# Tuning a nanobody against a Bacteroidales nucleotidyl transferase domain protein

The target is a polymerase nucleotidyl transferase domain-containing protein from Bacteroidales. Its binding site combines a hydrophobic helical patch with neighboring strand and loop residues, many of them charged.

Target sequence: MMKTKNEYIADVRQFKERFASKYGIRSIGIFGSVARGEHRLDSDLDVFVELEEADPFTMFDIREALESLCGCKVDLLRLRKGLRDLLLKRIEQDGIYI

Starting binder, a 122-residue nanobody: EVQVVESGGGLVQPGGSLRLSCAASGFTISTDLTMLGWYRQAPGNQHERVAIIDNGGITYYPDSVKGRFTISRDNAKNTGYLQMNSLKSEDTAVYYCATAGGEFSTYRFSYWGQGTQVTVSS

In silico complex, binder last:
């Protein structure tokens, strides 16, 4: 049974409530096909995060924990200075902050 | 087919050094968007991340190995390396090389080797 957009939002909200302080997450949201309501059974969940401090070890931990909680592959993007304009536009157009 | 093969493990005395190699085939590790990492696992433990080199060439280490281990890559040889100095018995583990392909860093290693054993014993 495919999860809905709102079910994914609930999963990510639960993750934020439990782990944002642990991982130093300033903000978190979804974008891409799930956020647009266009996802299919095999779609990845596209997630963006803003961290207090950049740490790739933390980013790997976040992605792994999100995959466990959401039950699907997660593509994790860190919001930062120098992010490519195309990616910024995608988040501005269809991103949902949670 | 994409493959990653580790080599260079072995038996070494405390205080000694080893250099591990990570040979990649089926893709190129030279792009700024490819991330390479070294993990280790001792019996009964979960994997521990011991080194990451990001797509900008910046290196990251946990406190347990910082100052003793150095990750690097040689793009011309499509090979990553882990130089391990001042080895301790606690460093005994199977060491795995992992790399991420693709245009963006997604903080997911998709290609893992079979592991190489490092044993630090007097």
């Amino acid at each position: 049974m495919m999860k809905t957009k709102n079910e994914y939002i609930a999963d990510v909200r639960q993750f934020k409530e439990r782990f944002a302080s642990k991982y130093g997450i300033r903000s978190i949201g979804i974008f891409g096909s799930v956020a647009r309501g266009e996802h299919r059974l095999d779609s990845d969940l596209d997630v963006f995060v803003e961290l207090e401090e950049a740490d790739p070890f933390t980013m790997f931990d976040i992605r792994e924990a999100l995959e466990s909680l959401c039950g699907c592959k997660v593509d994790l993007l860190r919001l930062r200075k120098g992010l490519r304009d195309l990616l910024l536009k995608r988040i501005e157009q269809d991103g949902i902050y949670i | 087919e994409v493959q990653v093969v580790e080599s260079g493990g072995g038996l070494v005395q405390p205080g000694g050094s080893l250099r591990l190699s990570c040979a990649a085939s089926g893709f190129t590790i030279s792009t700024d968007l490819t991330m390479l990492g070294w993990y280790r696992q001792a019996p009964g433990n979960q994997h521990e991340r011991v080194a990451i080199i990001d797509n900008g060439g910046i290196t990251y280490y946990p406190d347990s190995v910082k100052g003793r281990f150095t990750i690097s890559r040689d793009n011309a040889k499509n090979t990553g390396y882990l130089q391990m100095n001042s080895l301790k018995s606690e460093d005994t583990a199977v060491y795995y090389c992992a790399t991420a392909g693709g245009e963006f860093s997604t903080y997911r290693f998709s290609y893992w080797g079979q592991g190489t054993q490092v044993t630090v014993s007097s």

All structures and binding effects described here come from computation, not experiment. Residues are numbered sequentially along each chain, not by an antibody scheme.

The patch centers on target Pro56, Phe57, Met59 and Phe60. The nanobody covers it with its binding loops (CDR1, CDR2 and CDR3) and part of its framework. Each mutant is built from, and compared with, the best design so far, called the template.

## Y107W

Binder Tyr107, in CDR3, rests on target Pro56, Met59 and Phe60, while its backbone hydrogen-bonds to Arg63. Tryptophan is predicted to be tolerated, scoring about level with the template, which stays unchanged. It keeps these contacts and reaches target Leu76, suggesting room for a larger ring but little benefit.

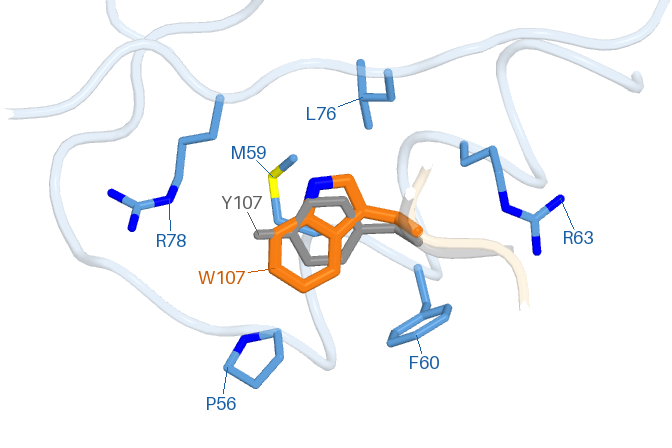
Y107W beside target Pro56, Met59, Phe60 and Leu76, with the old side chain gray, the new one orange and target residues blue. Each close-up shows one of several predicted models, with close polar atoms joined by dashes; the discussion ignores those that don't recur across predictions.

## M35Y/R108E

In CDR1, Met35 touches target Phe60. In CDR3, Arg108 lies against target Arg63 and Lys73, salt-bridges to Glu67 and hydrogen-bonds to the Val74 backbone. The mutant scores below the template and has no reliable pose. Glutamate may repel target Glu67, but either change could be responsible.

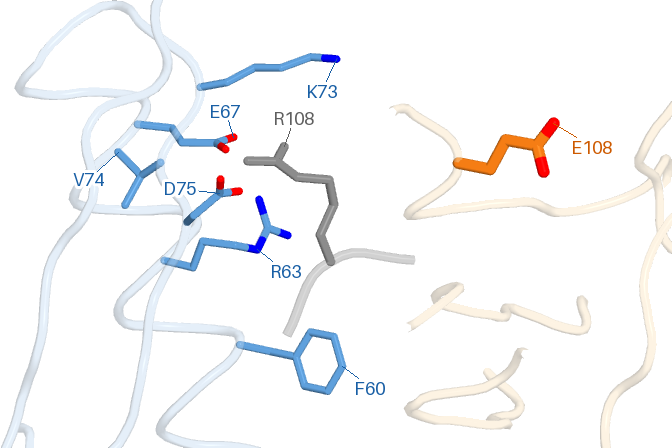
R108E overlaid on the template's pose, near target Arg63, Glu67 and Val74.

## Y107D

Aspartate replaces the binder ring covering target Pro56, Met59 and Phe60. Predicted affinity falls. The mutant's placement is uncertain, but burying a charge against hydrophobic side chains is probably costly.

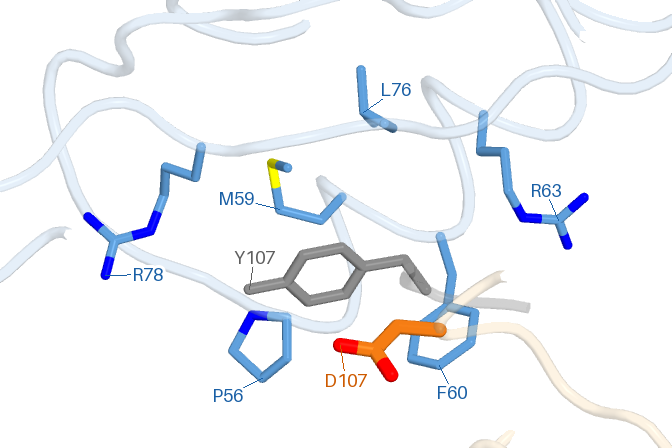
Y107D overlaid on the template's pose, near target Pro56, Met59 and Phe60.

## R108P

Binder Arg108, the partner of target Glu67 and Val74, becomes proline. The change is predicted to be damaging, and no dependable pose emerges. Proline cannot supply the salt bridge and may also distort CDR3.

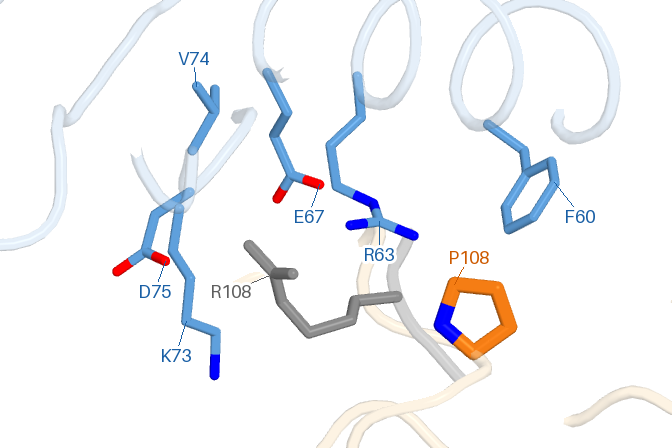
R108P with target Arg63, Glu67 and Val74.

## F109P

Proline replaces Phe109, a CDR3 residue that leans on target Phe60. This mutant scores below the template. Its geometry is unresolved, so lost aromatic packing and a constrained backbone both remain possible causes.

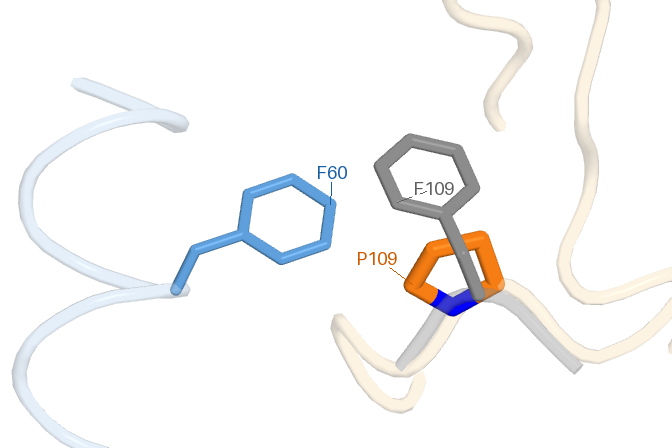
F109P beside target Phe60.

## I52R

Ile52 in CDR2 sits against target Phe57 and Phe60. With arginine there, predicted affinity falls. No clear pose results, though a long, charged side chain seems poorly suited to these nonpolar rings.

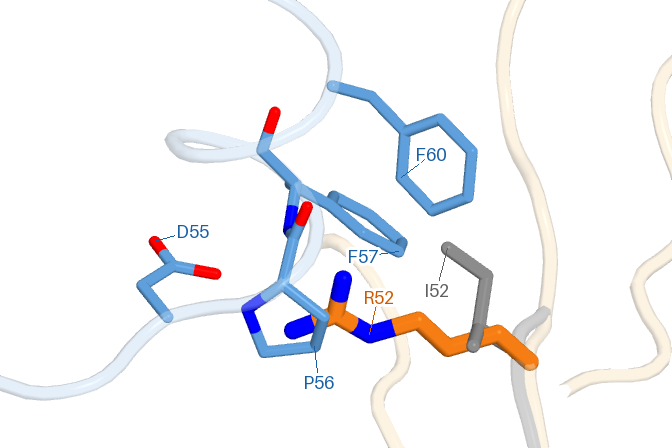
I52R overlaid on the template's pose, near target Phe57 and Phe60.

## F109W

Binder Phe109, against target Phe60, grows to tryptophan. The change is predicted to be advantageous, and the mutant becomes the template.

Trp109 still contacts Phe60, but the interface shifts elsewhere. Binder Asp54 gains packing with target Pro56 and a salt bridge to Arg78, and binder Tyr60 meets target Asp55. In the framework, Arg49 loses target Phe60 and Glu64, and Pro62 loses target Phe57. The larger ring may help by settling the nanobody into a position that suits CDR2.

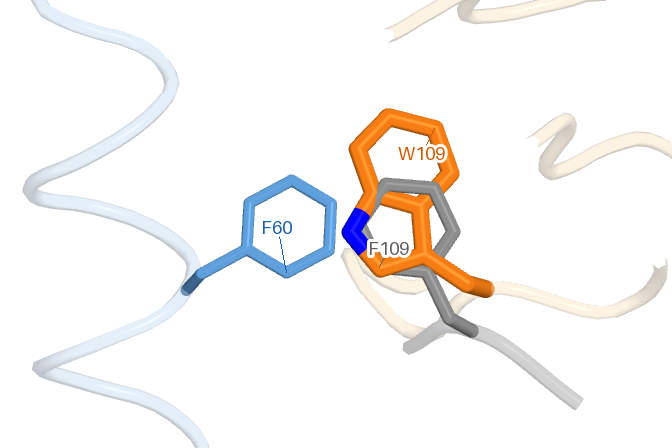
F109W beside target Phe60.

## N55W/Y107V

Asn55 in CDR2 only grazes target Arg80, whereas binder Tyr107 now covers target Pro56, Met59, Phe60 and Leu76. The mutant scores far below the template and cannot be placed reliably. Valine may be too short to cover the patch, although the added tryptophan could also interfere.

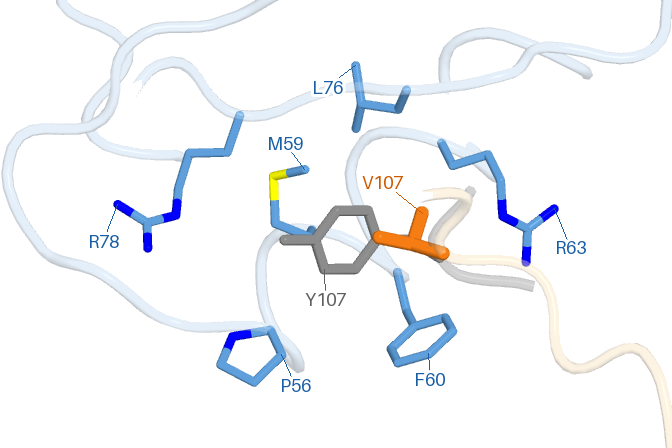
Y107V with target Pro56, Met59, Phe60 and Leu76.

## W109Y

Tyrosine takes the place of binder Trp109 against target Phe60. Predicted affinity falls sharply, leaving no trustworthy pose. Aromatic character alone seems insufficient: tyrosine offers less surface than tryptophan and, unlike phenylalanine, brings a hydroxyl that may lack a partner.

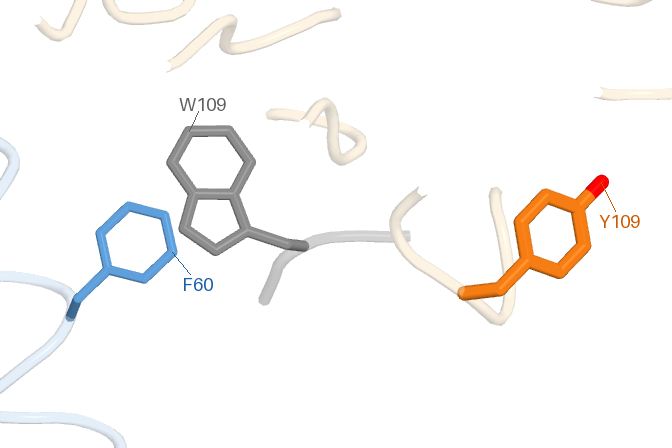
W109Y overlaid on the template's pose, beside target Phe60.

## Y60H/Y107F

Binder Tyr60, in CDR2, contacts target Asp55 and Phe57, while binder Tyr107 covers the hydrophobic patch. Together, the changes are predicted to be damaging. His60 keeps its predecessor's partners and adds target Pro56, while Phe107 loses target Leu76. These modest differences do not clearly explain the result.

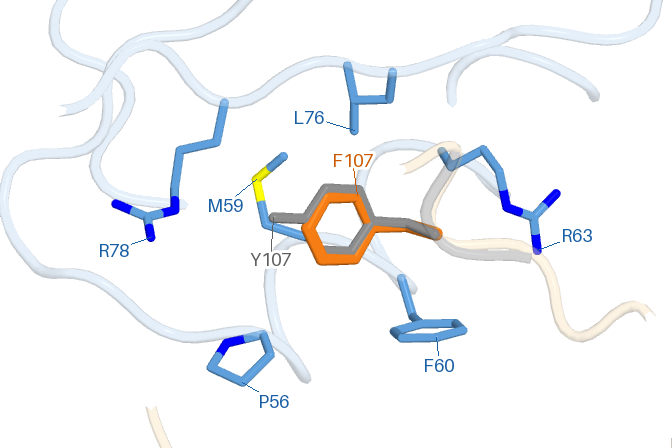
Y107F with target Pro56, Met59, Phe60 and Leu76.

## L33P/R108G

Leu33 in CDR1 brushes target Arg84, and binder Arg108 engages target Glu67 and Val74. Predicted affinity falls steeply when both change, and the arrangement becomes uncertain. Glycine removes the arginine's side-chain bonds, and either change could disturb its loop.

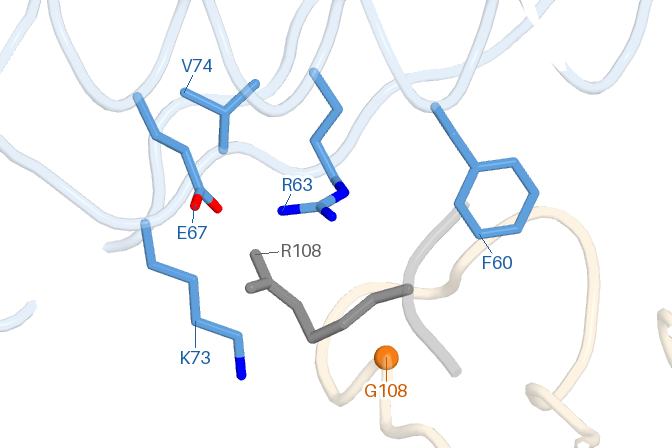
R108G overlaid on the template's pose, near target Glu67, Lys73 and Val74.

## Y60T/S105Y

Binder Tyr60 lies against target Asp55 and Phe57, while Ser105 in CDR3 scarcely reaches target Leu76. The mutant scores above the template and replaces it.

Thr60 hydrogen-bonds to target Asp55 and contacts Pro56 and Phe57. Tyr105 spreads across target Phe31, Asp75, Leu77 and Leu87, with a backbone-to-backbone hydrogen bond to Leu76. Framework Arg49 and Pro62 also gain contacts with target Phe57. Both changes look useful, but their contributions cannot be separated.

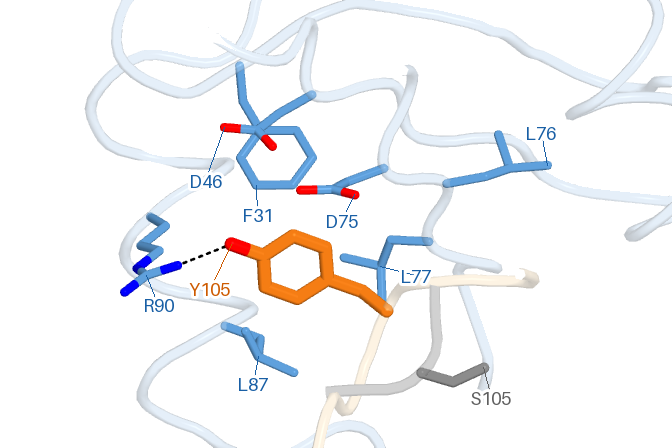
S105Y among target Phe31, Asp75, Leu76, Leu77 and Leu87.

## D54N

Asp54 in CDR2 touches target Pro56 and pairs with Arg78. Asparagine, similar in shape but neutral, is predicted to be severely damaging. It holds no stable target contact, and neighboring interactions disappear too, including binder Ile58 with target Pro56 and binder Thr60 with target Asp55. The charge probably helps position the whole loop.

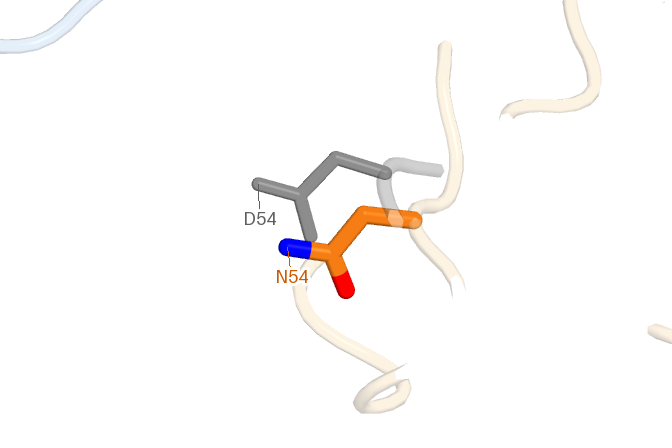
D54N with the old binder overlaid on the new pose, and no target residue close enough to draw.

## D54T/R108L

Binder Asp54 forms a salt bridge with target Arg78, and binder Arg108 now pairs with both target Glu67 and Asp75. Neutralizing them gives a mutant that scores far below the template. No convincing pose remains, plausibly because charge pairing is lost in both CDR2 and CDR3.

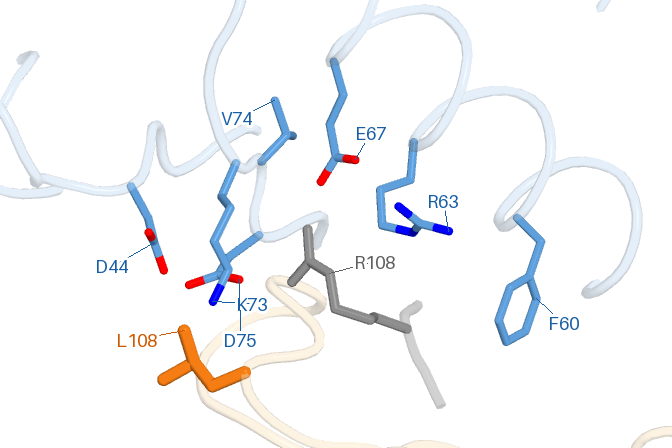
R108L overlaid on the template's pose, near target Glu67, Val74 and Asp75.

## T60S

Binder Thr60 hydrogen-bonds to target Asp55 and touches Pro56 and Phe57. Serine keeps its hydroxyl but drops the methyl group. Predicted affinity rises, making this the template. Ser60 retains those contacts and adds a hydrogen bond to the target Phe57 backbone, perhaps because the unbranched side chain orients more freely.

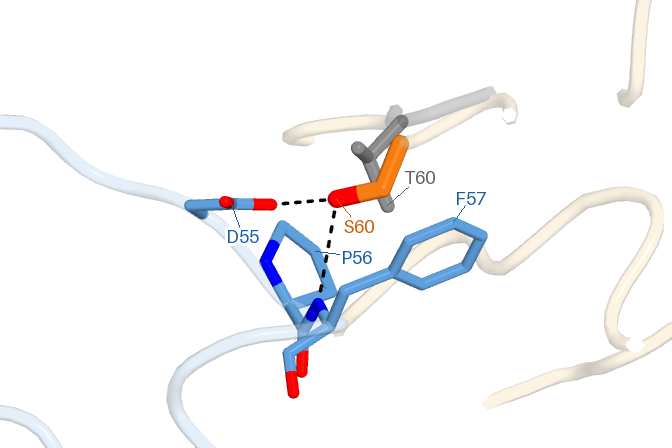
T60S beside target Asp55, Pro56 and Phe57.

## Y105F/R108L

In this template, binder Tyr105 rests on target Leu77 and Leu87, and binder Arg108 bonds to target Glu67, Asp75 and Val74. The pair of changes is predicted to be damaging. Phe105 merely skims target Asp75, and Leu108 keeps only packing against target Arg63. Losses at either position could explain the decline.

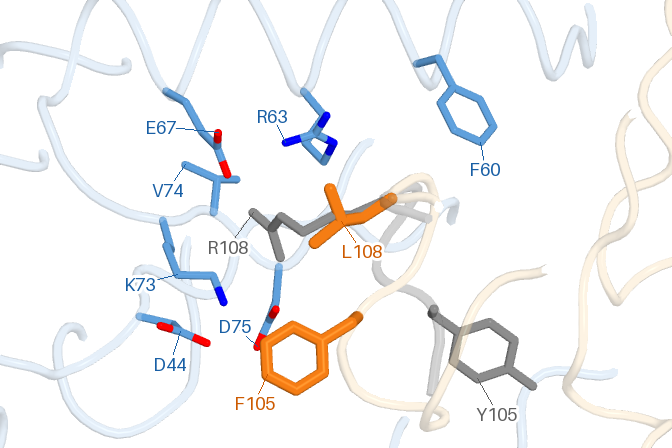
R108L in the Y105F/R108L mutant, with target Arg63, Glu67 and Asp75.

## N55D/G56D

In CDR2, Asn55 makes only glancing contact with target Arg80, and Gly56 has no consistent partner. With aspartate at both positions, the mutant scores above the template and is carried forward.

Binder Asp55 forms a salt bridge with target Arg80, while binder Asp56 pairs with target Arg78 and Arg80. The more acidic loop appears to complement this basic edge of the site, though neither change is tested alone.

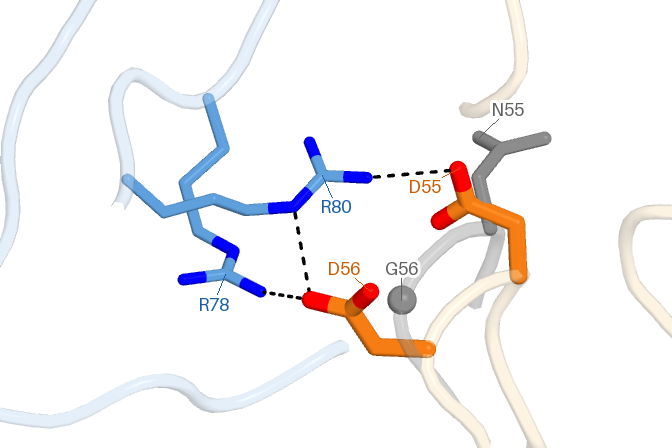
N55D/G56D beside target Arg78 and Arg80.

## R108D

Binder Arg108 pairs with target Glu67 and Asp75 but also sits near the like-charged Arg63 and Lys73. When its charge is reversed, predicted affinity falls.

Asp108 makes no lasting contact. Binder Met35 loses target Phe60 and binder Tyr107 loses target Met59, although binder Glu103 gains a salt bridge to target Arg84. Arginine's reach and bonding apparently outweigh the cost of its positive neighbors.

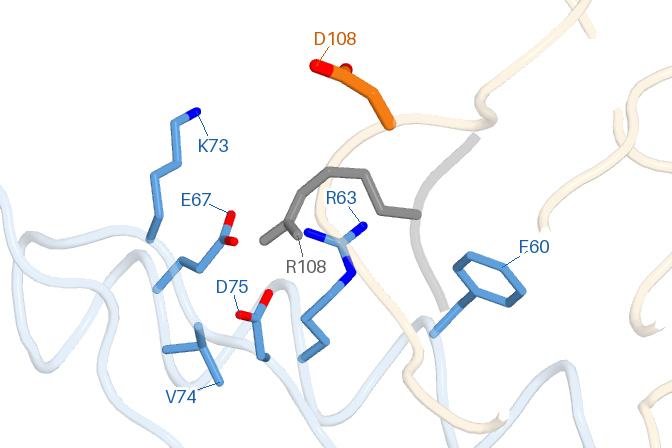
R108D with target Arg63, Glu67, Lys73 and Asp75.

## S60Y/F104Y

Binder Ser60 hydrogen-bonds to target Asp55 and the Phe57 backbone, and Phe104 in CDR3 touches target Leu87. Tyrosine at both positions is predicted to be strongly damaging.

Tyr104 adds contacts with target Leu77, Leu83 and Arg84 and a hydrogen bond to Arg80. However, Tyr60 loses serine's hydrogen bonds, and framework Arg49 and Pro62 each lose an interaction with target Phe57. Bulk at binder position 60 is the likelier cause, though it is not isolated here.

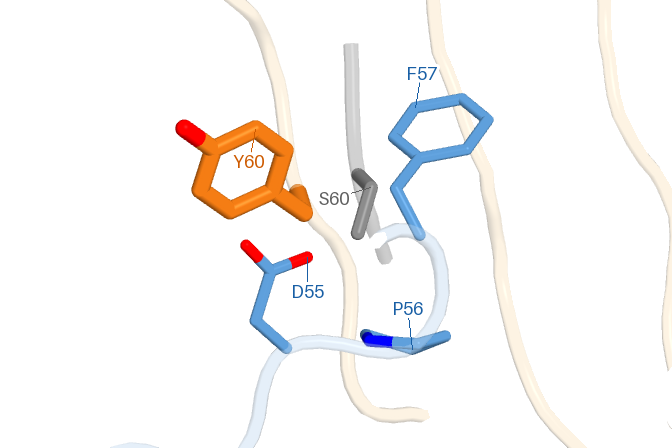
S60Y beside target Asp55, Pro56 and Phe57.

## The final design: N55D/G56D/Y60S/S105Y/F109W

The best design overall: EVQVVESGGGLVQPGGSLRLSCAASGFTISTDLTMLGWYRQAPGNQHERVAIIDDDGITSYPDSVKGRFTISRDNAKNTGYLQMNSLKSEDTAVYYCATAGGEFYTYRWSYWGQGTQVTVSS

It scores far above the starting nanobody, and its interface is predicted with confidence.

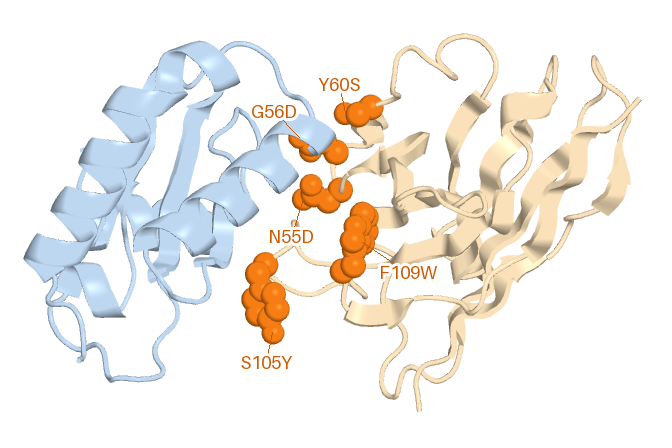
The final complex, with the target pale blue, the binder pale orange and side chains that differ from the start as orange spheres.

## What this target wants from a binder

The predictions favor a hydrophobic center, with binder Met35, Ile52, Tyr107 and Trp109 gathered around target Phe60. Binder position 107 accepts tyrosine or tryptophan, and tryptophan is the best residue tried at 109. At binder position 60, they favor a small hydroxyl side chain, especially serine, bonding to target Asp55 and the Phe57 backbone.

Around this center, they favor complementary charges. Binder Arg108 reaches target Glu67, Asp75 and the Val74 backbone, while aspartates at binder positions 54 to 56 face target Arg78 and Arg80. In the final model, binder Asp55 and Asp56 supply those salt bridges and Asp54 rests on target Pro56. The case for binder Tyr105 is weaker, since it is never tested alone and ends up touching only target Asp75.

The predictions argue against arginine at binder position 52, aspartate at 107, proline or tyrosine at 109, neutralizing Asp54, replacing Arg108 and, probably, a bulky ring at 60.